Antibody variants against a y4mF family transcriptional regulator

The site on this y4mF family transcriptional regulator from Bacillaceae posed a problem of mixed chemistry. Its helices and loops carried acidic and basic side chains among hydrophobic ones, so an antibody had to cover nonpolar surface without burying charges that had no partner. All structures and binding outcomes here were computed, and none was measured.

Target sequence: MNNDGRKHELVNQAIEDFGGLLQDYRRKYFLTLEDMASLVGCSASYIHRIEHGKRNPEIDFRIKVLTMGMNWSTERVYLFLEEVIYREQKRKAE

Starting antibody Fv: VH: QVQLQQPGAELVKPGASVKMSCKASGYTFTDYWMTWVKQRPGQGLEWIGDINPGIGIINYNEKFKSKATLTVDTSSSTAYMQLRSLTSEDSAVYYCARIDISDSKKGSLRMYWGQGTSVTVSS VL: DIVLTQSPVSLAVSLGQRATISCRASESLNPPNISLVYWYQQKPGQAPKLLIYRASTLASGIPARFSGSGSRTDFTLTIHPVEADDVATYYCQQLANDVRTFGGGTKLEIK

Numbering ran sequentially along each chain. Each variant was made from, and compared with, the best design so far, called the incumbent. The starting Fv had no reliable pose on the target.

Within the binder, the heavy Asn52Leu replacement left predicted affinity about the same. It exchanged an amide in CDR-H2 for a hydrocarbon of similar size, but the pose remained uncertain and no contacts could be assigned. The starting design stayed the incumbent.

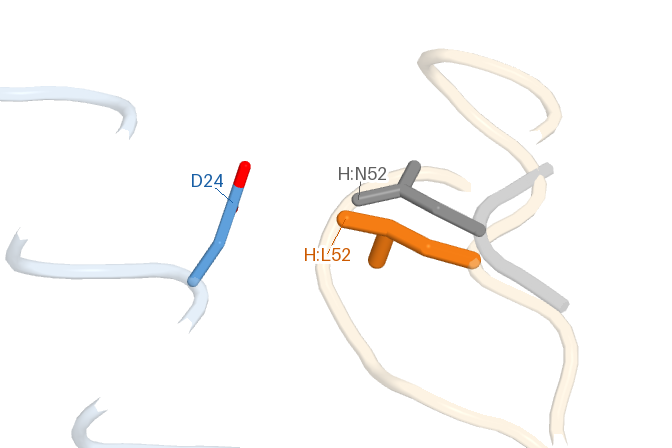
Heavy Asn52Leu with target Asp24, showing the old side chain in gray, the new one in orange and the target in blue. Only one of the repeated predictions is pictured each time, with dashes for its possible hydrogen bonds; the text follows the consensus of the predictions, so the two can differ.

The heavy Ile58Leu/Asn59Leu variant was expected to bind less tightly than the incumbent. Adjacent leucines made CDR-H2 more hydrophobic without settling the antibody on the target. No dependable contacts explained the decline, and the pair was dropped.

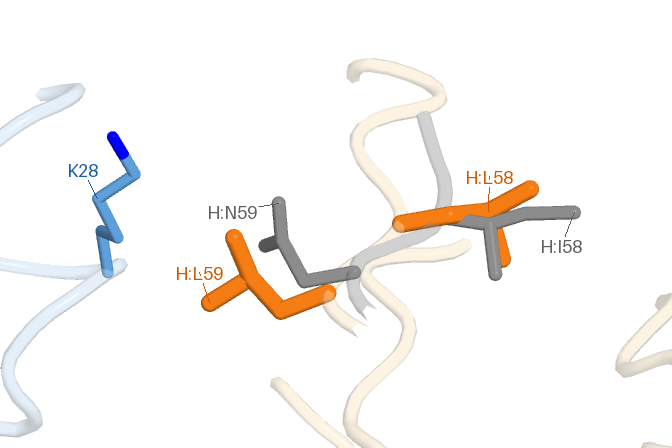
Heavy Ile58Leu/Asn59Leu with target Lys28, the old binder laid onto the new pose.

The binder next received heavy Asn52Leu/Ser104Thr/Gly107Arg and light Asp98Asn. The predicted outcome was a decline in binding. The set added a positive charge to CDR-H3 and removed a negative one from CDR-L3, but without a reliable pose the cause stayed unknown. It was not kept.

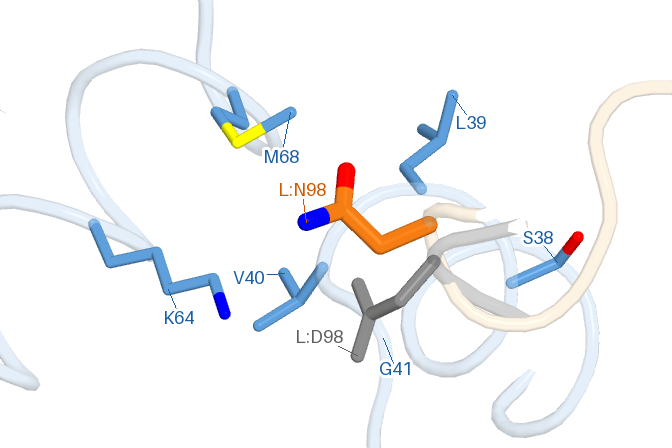
Light Asp98Asn with target Ser38, Leu39, Lys64 and Met68, the old binder laid onto the new pose.

If tested, heavy Asp50Lys/Ser108Lys was expected to come out behind the incumbent. These replacements reversed a charge in CDR-H2 and added another lysine to CDR-H3. Extra positive charge may have been unwelcome, although the unresolved pose identified no particular repulsion. Both were discarded.

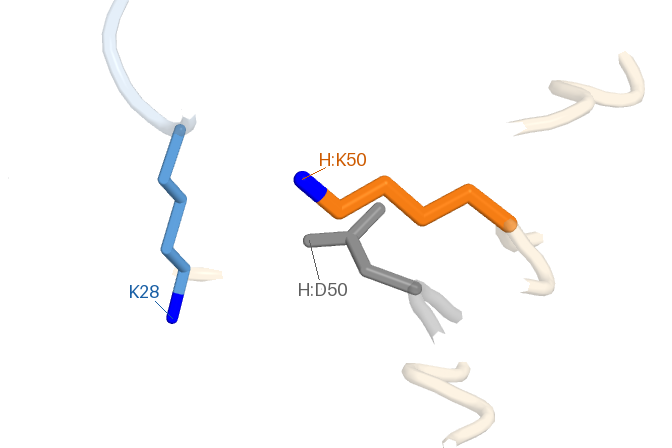
Heavy Asp50Lys with target Lys28.

The heavy Ile101Gly/Lys105Glu change made little difference to computed affinity. Removing a branched side chain and reversing a charge in CDR-H3 still gave no dependable placement, so the starting design remained.

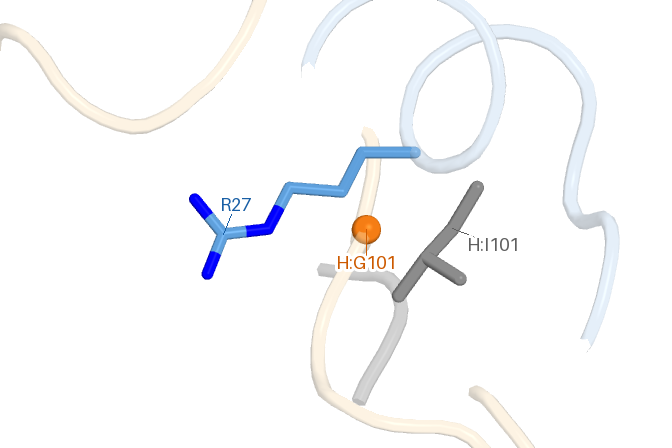
Heavy Ile101Gly with target Arg27, the old binder laid onto the new pose.

The variant with heavy Ser104Asn and light Leu36Tyr was predicted to bind far more tightly, and it became the incumbent. A defined pose appeared, with light Tyr36 in CDR-L1 resting against target Tyr29 and Leu31. Heavy Asn104 in CDR-H3 made no consistent contact. A broad ring suits such aromatic and aliphatic neighbors, which suggested a role for the tyrosine, though the replacements were not tried separately.

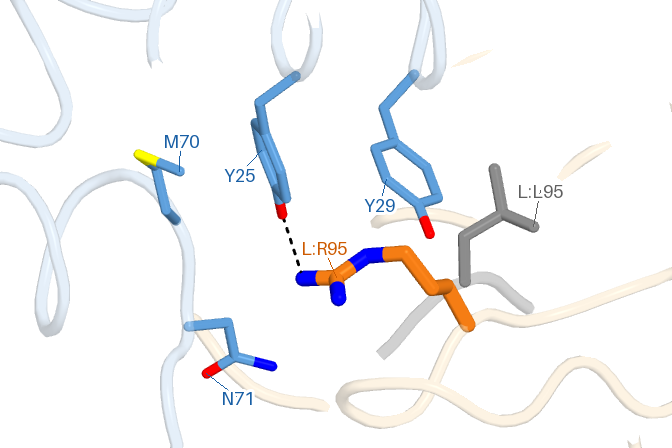
Light Leu95Arg with target Tyr25, Tyr29, Met70 and Asn71, the old binder laid onto the new pose.

Just before that pair, heavy Tyr32His/Asn59Ser/Leu109Arg and light Leu95Arg had been made on the starting design. The predicted outcome was a decline. Arginines replaced leucines in CDR-H3 and CDR-L3, but no reliable pose showed why binding was expected to suffer, and the set was dropped. Only heavy Asn104 and light Tyr36 went forward.

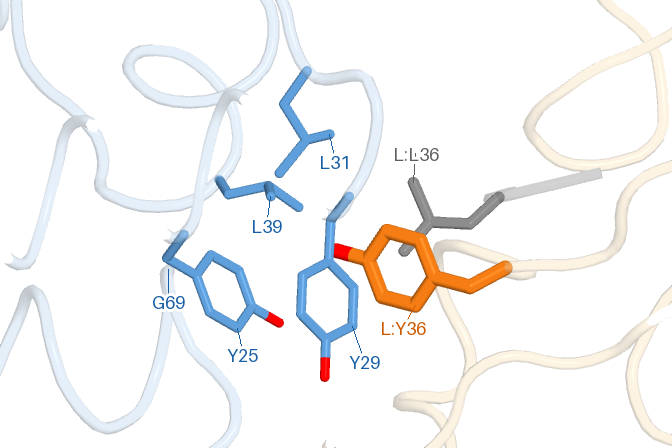
Light Leu36Tyr with target Tyr25, Tyr29, Leu31 and Leu39.

If tested, heavy Asp103Glu with light Tyr36Val was expected to fall far behind the incumbent. Heavy Asp103 in CDR-H3 had formed a salt bridge with target Arg26 while lying near the like charge of target Glu51. With that acid lengthened and the light-chain ring removed from target Tyr29 and Leu31, the pose became uncertain again. Either replacement could have been responsible, and neither was kept.

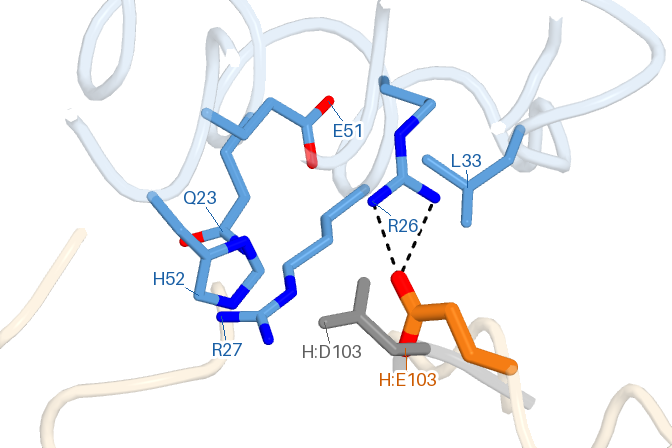
Heavy Asp103Glu with target Arg26, Arg27 and Glu51.

The heavy Trp33Tyr/Ile57Trp change increased predicted affinity and was carried forward. In CDR-H1, heavy Trp33 had lain against target Asp24 and Lys28 and hydrogen-bonded to the Asp24 backbone, whereas tyrosine lay against target Arg27 and Lys28. In CDR-H2, heavy Ile57 had only grazed target Glu9 and Gln13, while tryptophan covered target Asp24. The new packing apparently outweighed the loss of the heavy Asp50 salt bridge and heavy Asn59 hydrogen bond to target Lys28.

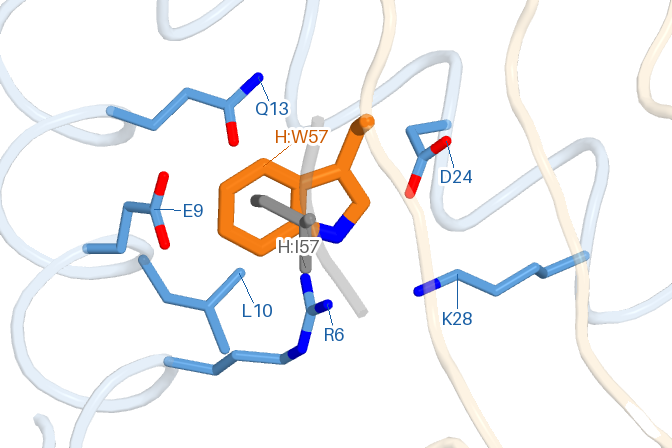
Heavy Ile57Trp with target Glu9, Gln13, Asp24 and Lys28.

The heavy Ile58Leu variant was expected to bind about as well as the incumbent. Isoleucine at this CDR-H2 position had no lasting contact, and leucine merely brushed target Arg6. The position seemed peripheral, and isoleucine stayed.

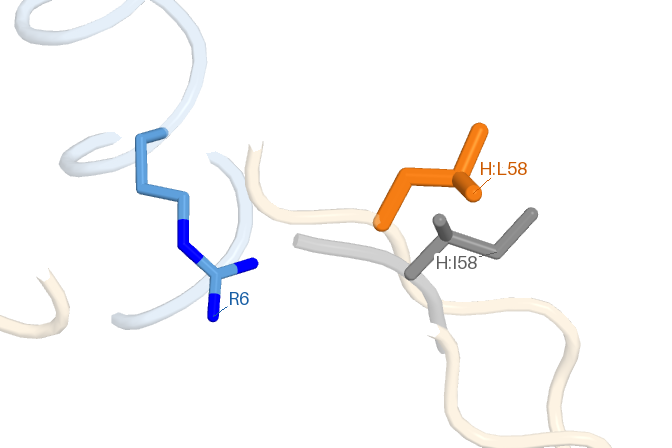
Heavy Ile58Leu with target Arg6.

The binder then received heavy Tyr33Trp and light Tyr36Gly. The predicted outcome was a large decline, and the pair was rejected. Heavy Trp33 recovered its hydrogen bond to the target Asp24 backbone but gave up target Arg27. Light Gly36 had no side chain to cover target Tyr29 and Leu31. Target Phe30 also lost heavy Met111 and light Tyr53, while gaining light Leu95. Since heavy Trp33 had been compatible with a defined pose, the missing light-chain ring seemed the likelier cause.

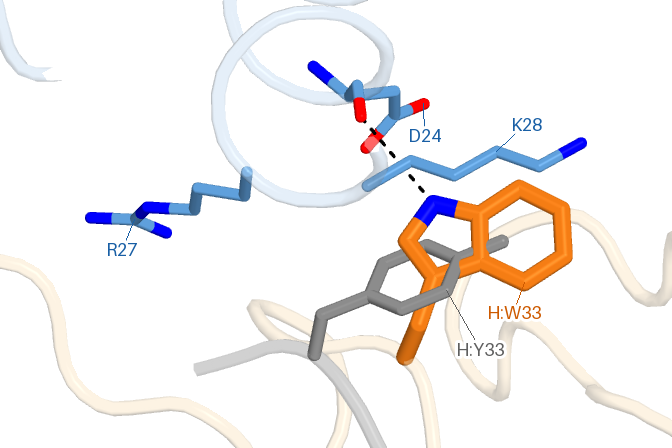
Heavy Tyr33Trp with target Asp24, Arg27 and Lys28.

If tested, heavy Ile101Leu with light Tyr38Ile was expected to trail the incumbent. Heavy residue 101 kept target Leu31 but shifted from target Arg27 to Phe30. Light Ile38 still met target Phe30, but could not make the tyrosine's hydrogen bond to the target Tyr29 backbone. Either altered fit or lost polarity might have mattered, and neither replacement was retained.

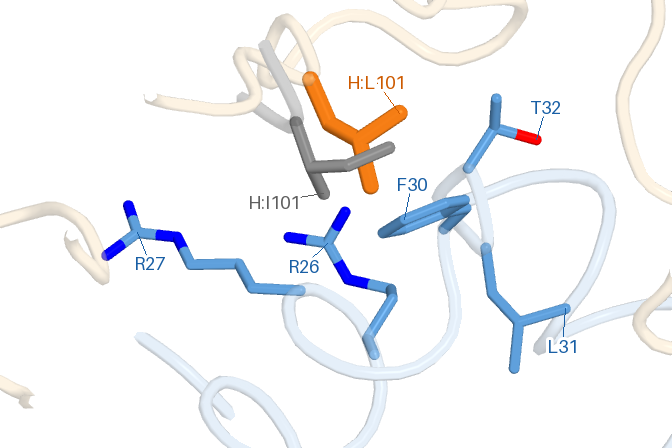
Heavy Ile101Leu with target Arg27, Phe30 and Leu31.

Within the binder, heavy Leu109Gly raised computed affinity and gave a new incumbent. Leucine in CDR-H3 had pressed against target Phe30, which glycine scarcely reached, but heavy Asp103 gained a main-chain hydrogen bond with the backbone of target Leu33. Removing bulk plausibly let the loop settle more closely against the target.

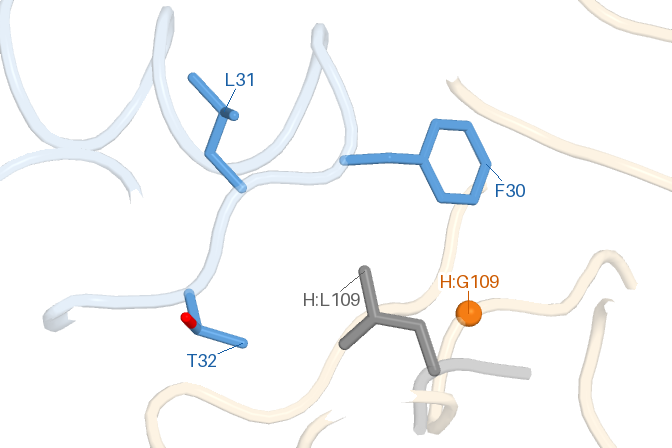
Heavy Leu109Gly with target Phe30, Leu31 and Thr32.

The variant with heavy Asn52Leu/Ile101Met/Gly109Pro and light Tyr38Glu was predicted to bind more tightly, and the whole set was kept. Heavy Leu52 traded a hydrogen bond to target Asp24 for packing. Flexible heavy Met101 reached target Leu31 as well as Arg27 and Phe30, which isoleucine had contacted in the incumbent. Compact heavy Pro109 restored packing against target Phe30. Light Glu38 also met Phe30 but lost the bond to the target Tyr29 backbone. Elsewhere, heavy Tyr32 hydrogen-bonded to target Arg27 and heavy Asp50 regained its salt bridge with target Lys28, while heavy Tyr33 and Trp57 shed some packing. No single replacement could be credited.

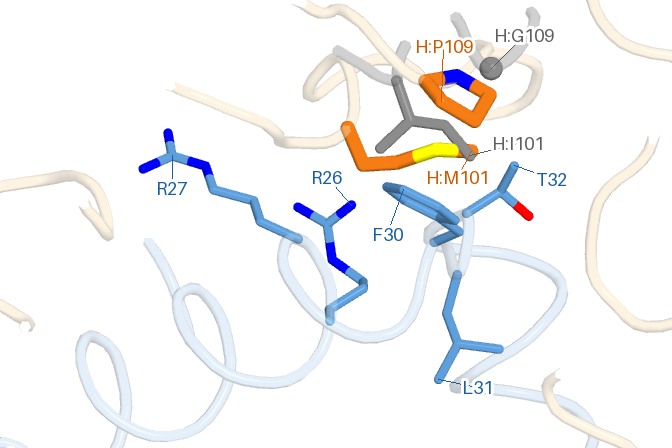
Heavy Ile101Met/Gly109Pro with target Arg27, Phe30 and Leu31.

Another change was made in CDR-H3: heavy Lys105Tyr. Predicted binding was essentially unchanged. Lysine had lain along target Glu34, and the ring also reached target Leu33 and Ala44, while light Arg54 gained a hydrogen bond to the target Phe30 backbone. The added contacts did not explain the level result, and lysine stayed.

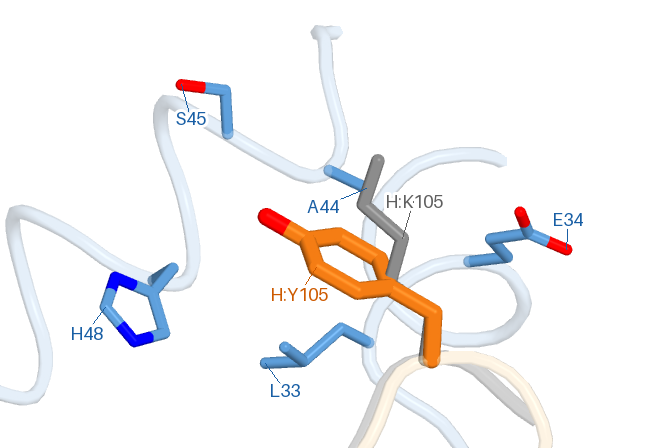
Heavy Lys105Tyr with target Leu33, Glu34 and Ala44.

If tested, heavy Tyr32Val/Asp100Pro was expected to come out far behind the incumbent. Valine in CDR-H1 lost the tyrosine's packing and hydrogen bond with target Arg27. Heavy Asp100 had only skimmed target Arg27 and Phe30; proline packed against Phe30, but heavy Met101 lost that contact. The missing ring, a constrained CDR-H3 backbone or both may have outweighed new polar contacts from the light chain. The pair was dropped.

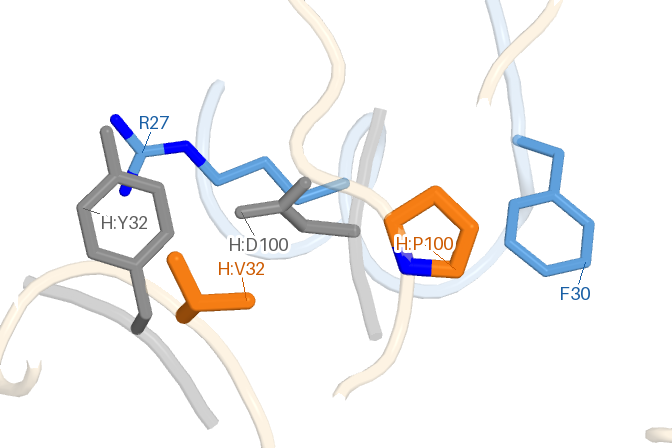
Heavy Tyr32Val/Asp100Pro with target Arg27 and Phe30.

Heavy Trp57Asp with light Glu38Tyr did not appreciably alter modelled affinity. Heavy Trp57 had by then moved onto target Asn2, His8, Glu9 and Leu10. Aspartate kept Leu10 and formed a salt bridge with target Lys7, but sat near the like charge of Glu9. Light Tyr38 retained target Phe30 and restored the bond to the target Tyr29 backbone. Gains and losses may have cancelled, and the incumbent stood.

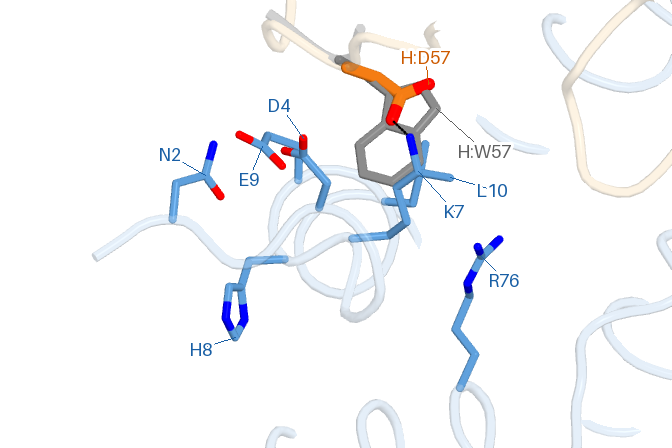
Heavy Trp57Asp with target Lys7, His8, Glu9 and Leu10.

The heavy Leu52Ser variant was expected to bind less tightly and was not kept. Serine hydrogen-bonded to target Asp24 where leucine had packed. Neighboring CDR-H2 contacts shifted, and target Arg27 lost its hydrogen bond with heavy Tyr32 and salt bridge with heavy Asp103. Leucine seemed to support an established interface, although it had made no evident difference in the unplaced starting design.

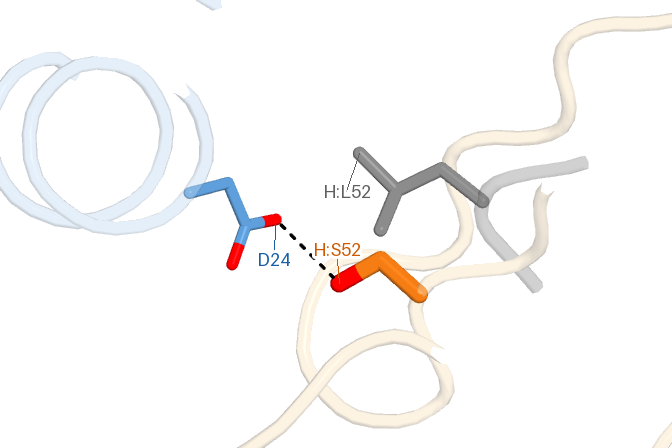
Heavy Leu52Ser with target Asp24.

The best design overall carried heavy Trp33Tyr/Asn52Leu/Ile57Trp/Ile101Met/Ser104Asn/Leu109Pro and light Leu36Tyr/Tyr38Glu. It had a confidently modelled interface and was predicted to bind far better than the start.

Final antibody Fv: VH: QVQLQQPGAELVKPGASVKMSCKASGYTFTDYYMTWVKQRPGQGLEWIGDILPGIGWINYNEKFKSKATLTVDTSSSTAYMQLRSLTSEDSAVYYCARIDMSDNKKGSPRMYWGQGTSVTVSS VL: DIVLTQSPVSLAVSLGQRATISCRASESLNPPNISYVEWYQQKPGQAPKLLIYRASTLASGIPARFSGSGSRTDFTLTIHPVEADDVATYYCQQLANDVRTFGGGTKLEIK

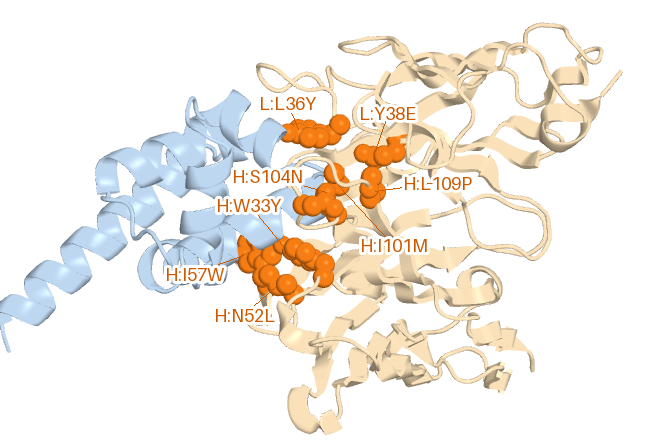
The whole final complex, with the target in pale blue, the binder in pale orange and side chains that differ from the start as orange spheres.

The predictions favored aromatic and nonpolar cover for target Tyr29, Phe30 and Leu31. Light Tyr36 lay against Tyr29 and Leu31, while heavy Ile99, Met101 and Pro109 and light Tyr53 gathered around Phe30. A compact residue suited heavy position 109, and light position 38 accommodated tyrosine or glutamate.

Around that patch, the models favored complementary charges: heavy Asp103 with target Arg26 and Arg27, heavy Asp50 with target Lys28, light Arg54 with target Asp35, and light Asp98 with target Arg76. Charged target residues also offered packing surfaces, with heavy Tyr32 on target Arg27, heavy Tyr33 on target Lys28 and heavy Leu52 on target Asp24. Heavy positions 57, 58 and 105 appeared more tolerant.

The predictions argued against serine at heavy 52 and, from combined replacements only, against shrinking light Tyr36 or heavy Tyr32, placing proline at heavy 100, or disturbing the salt-bridging aspartates. Extra contacts alone did not ensure better predicted binding.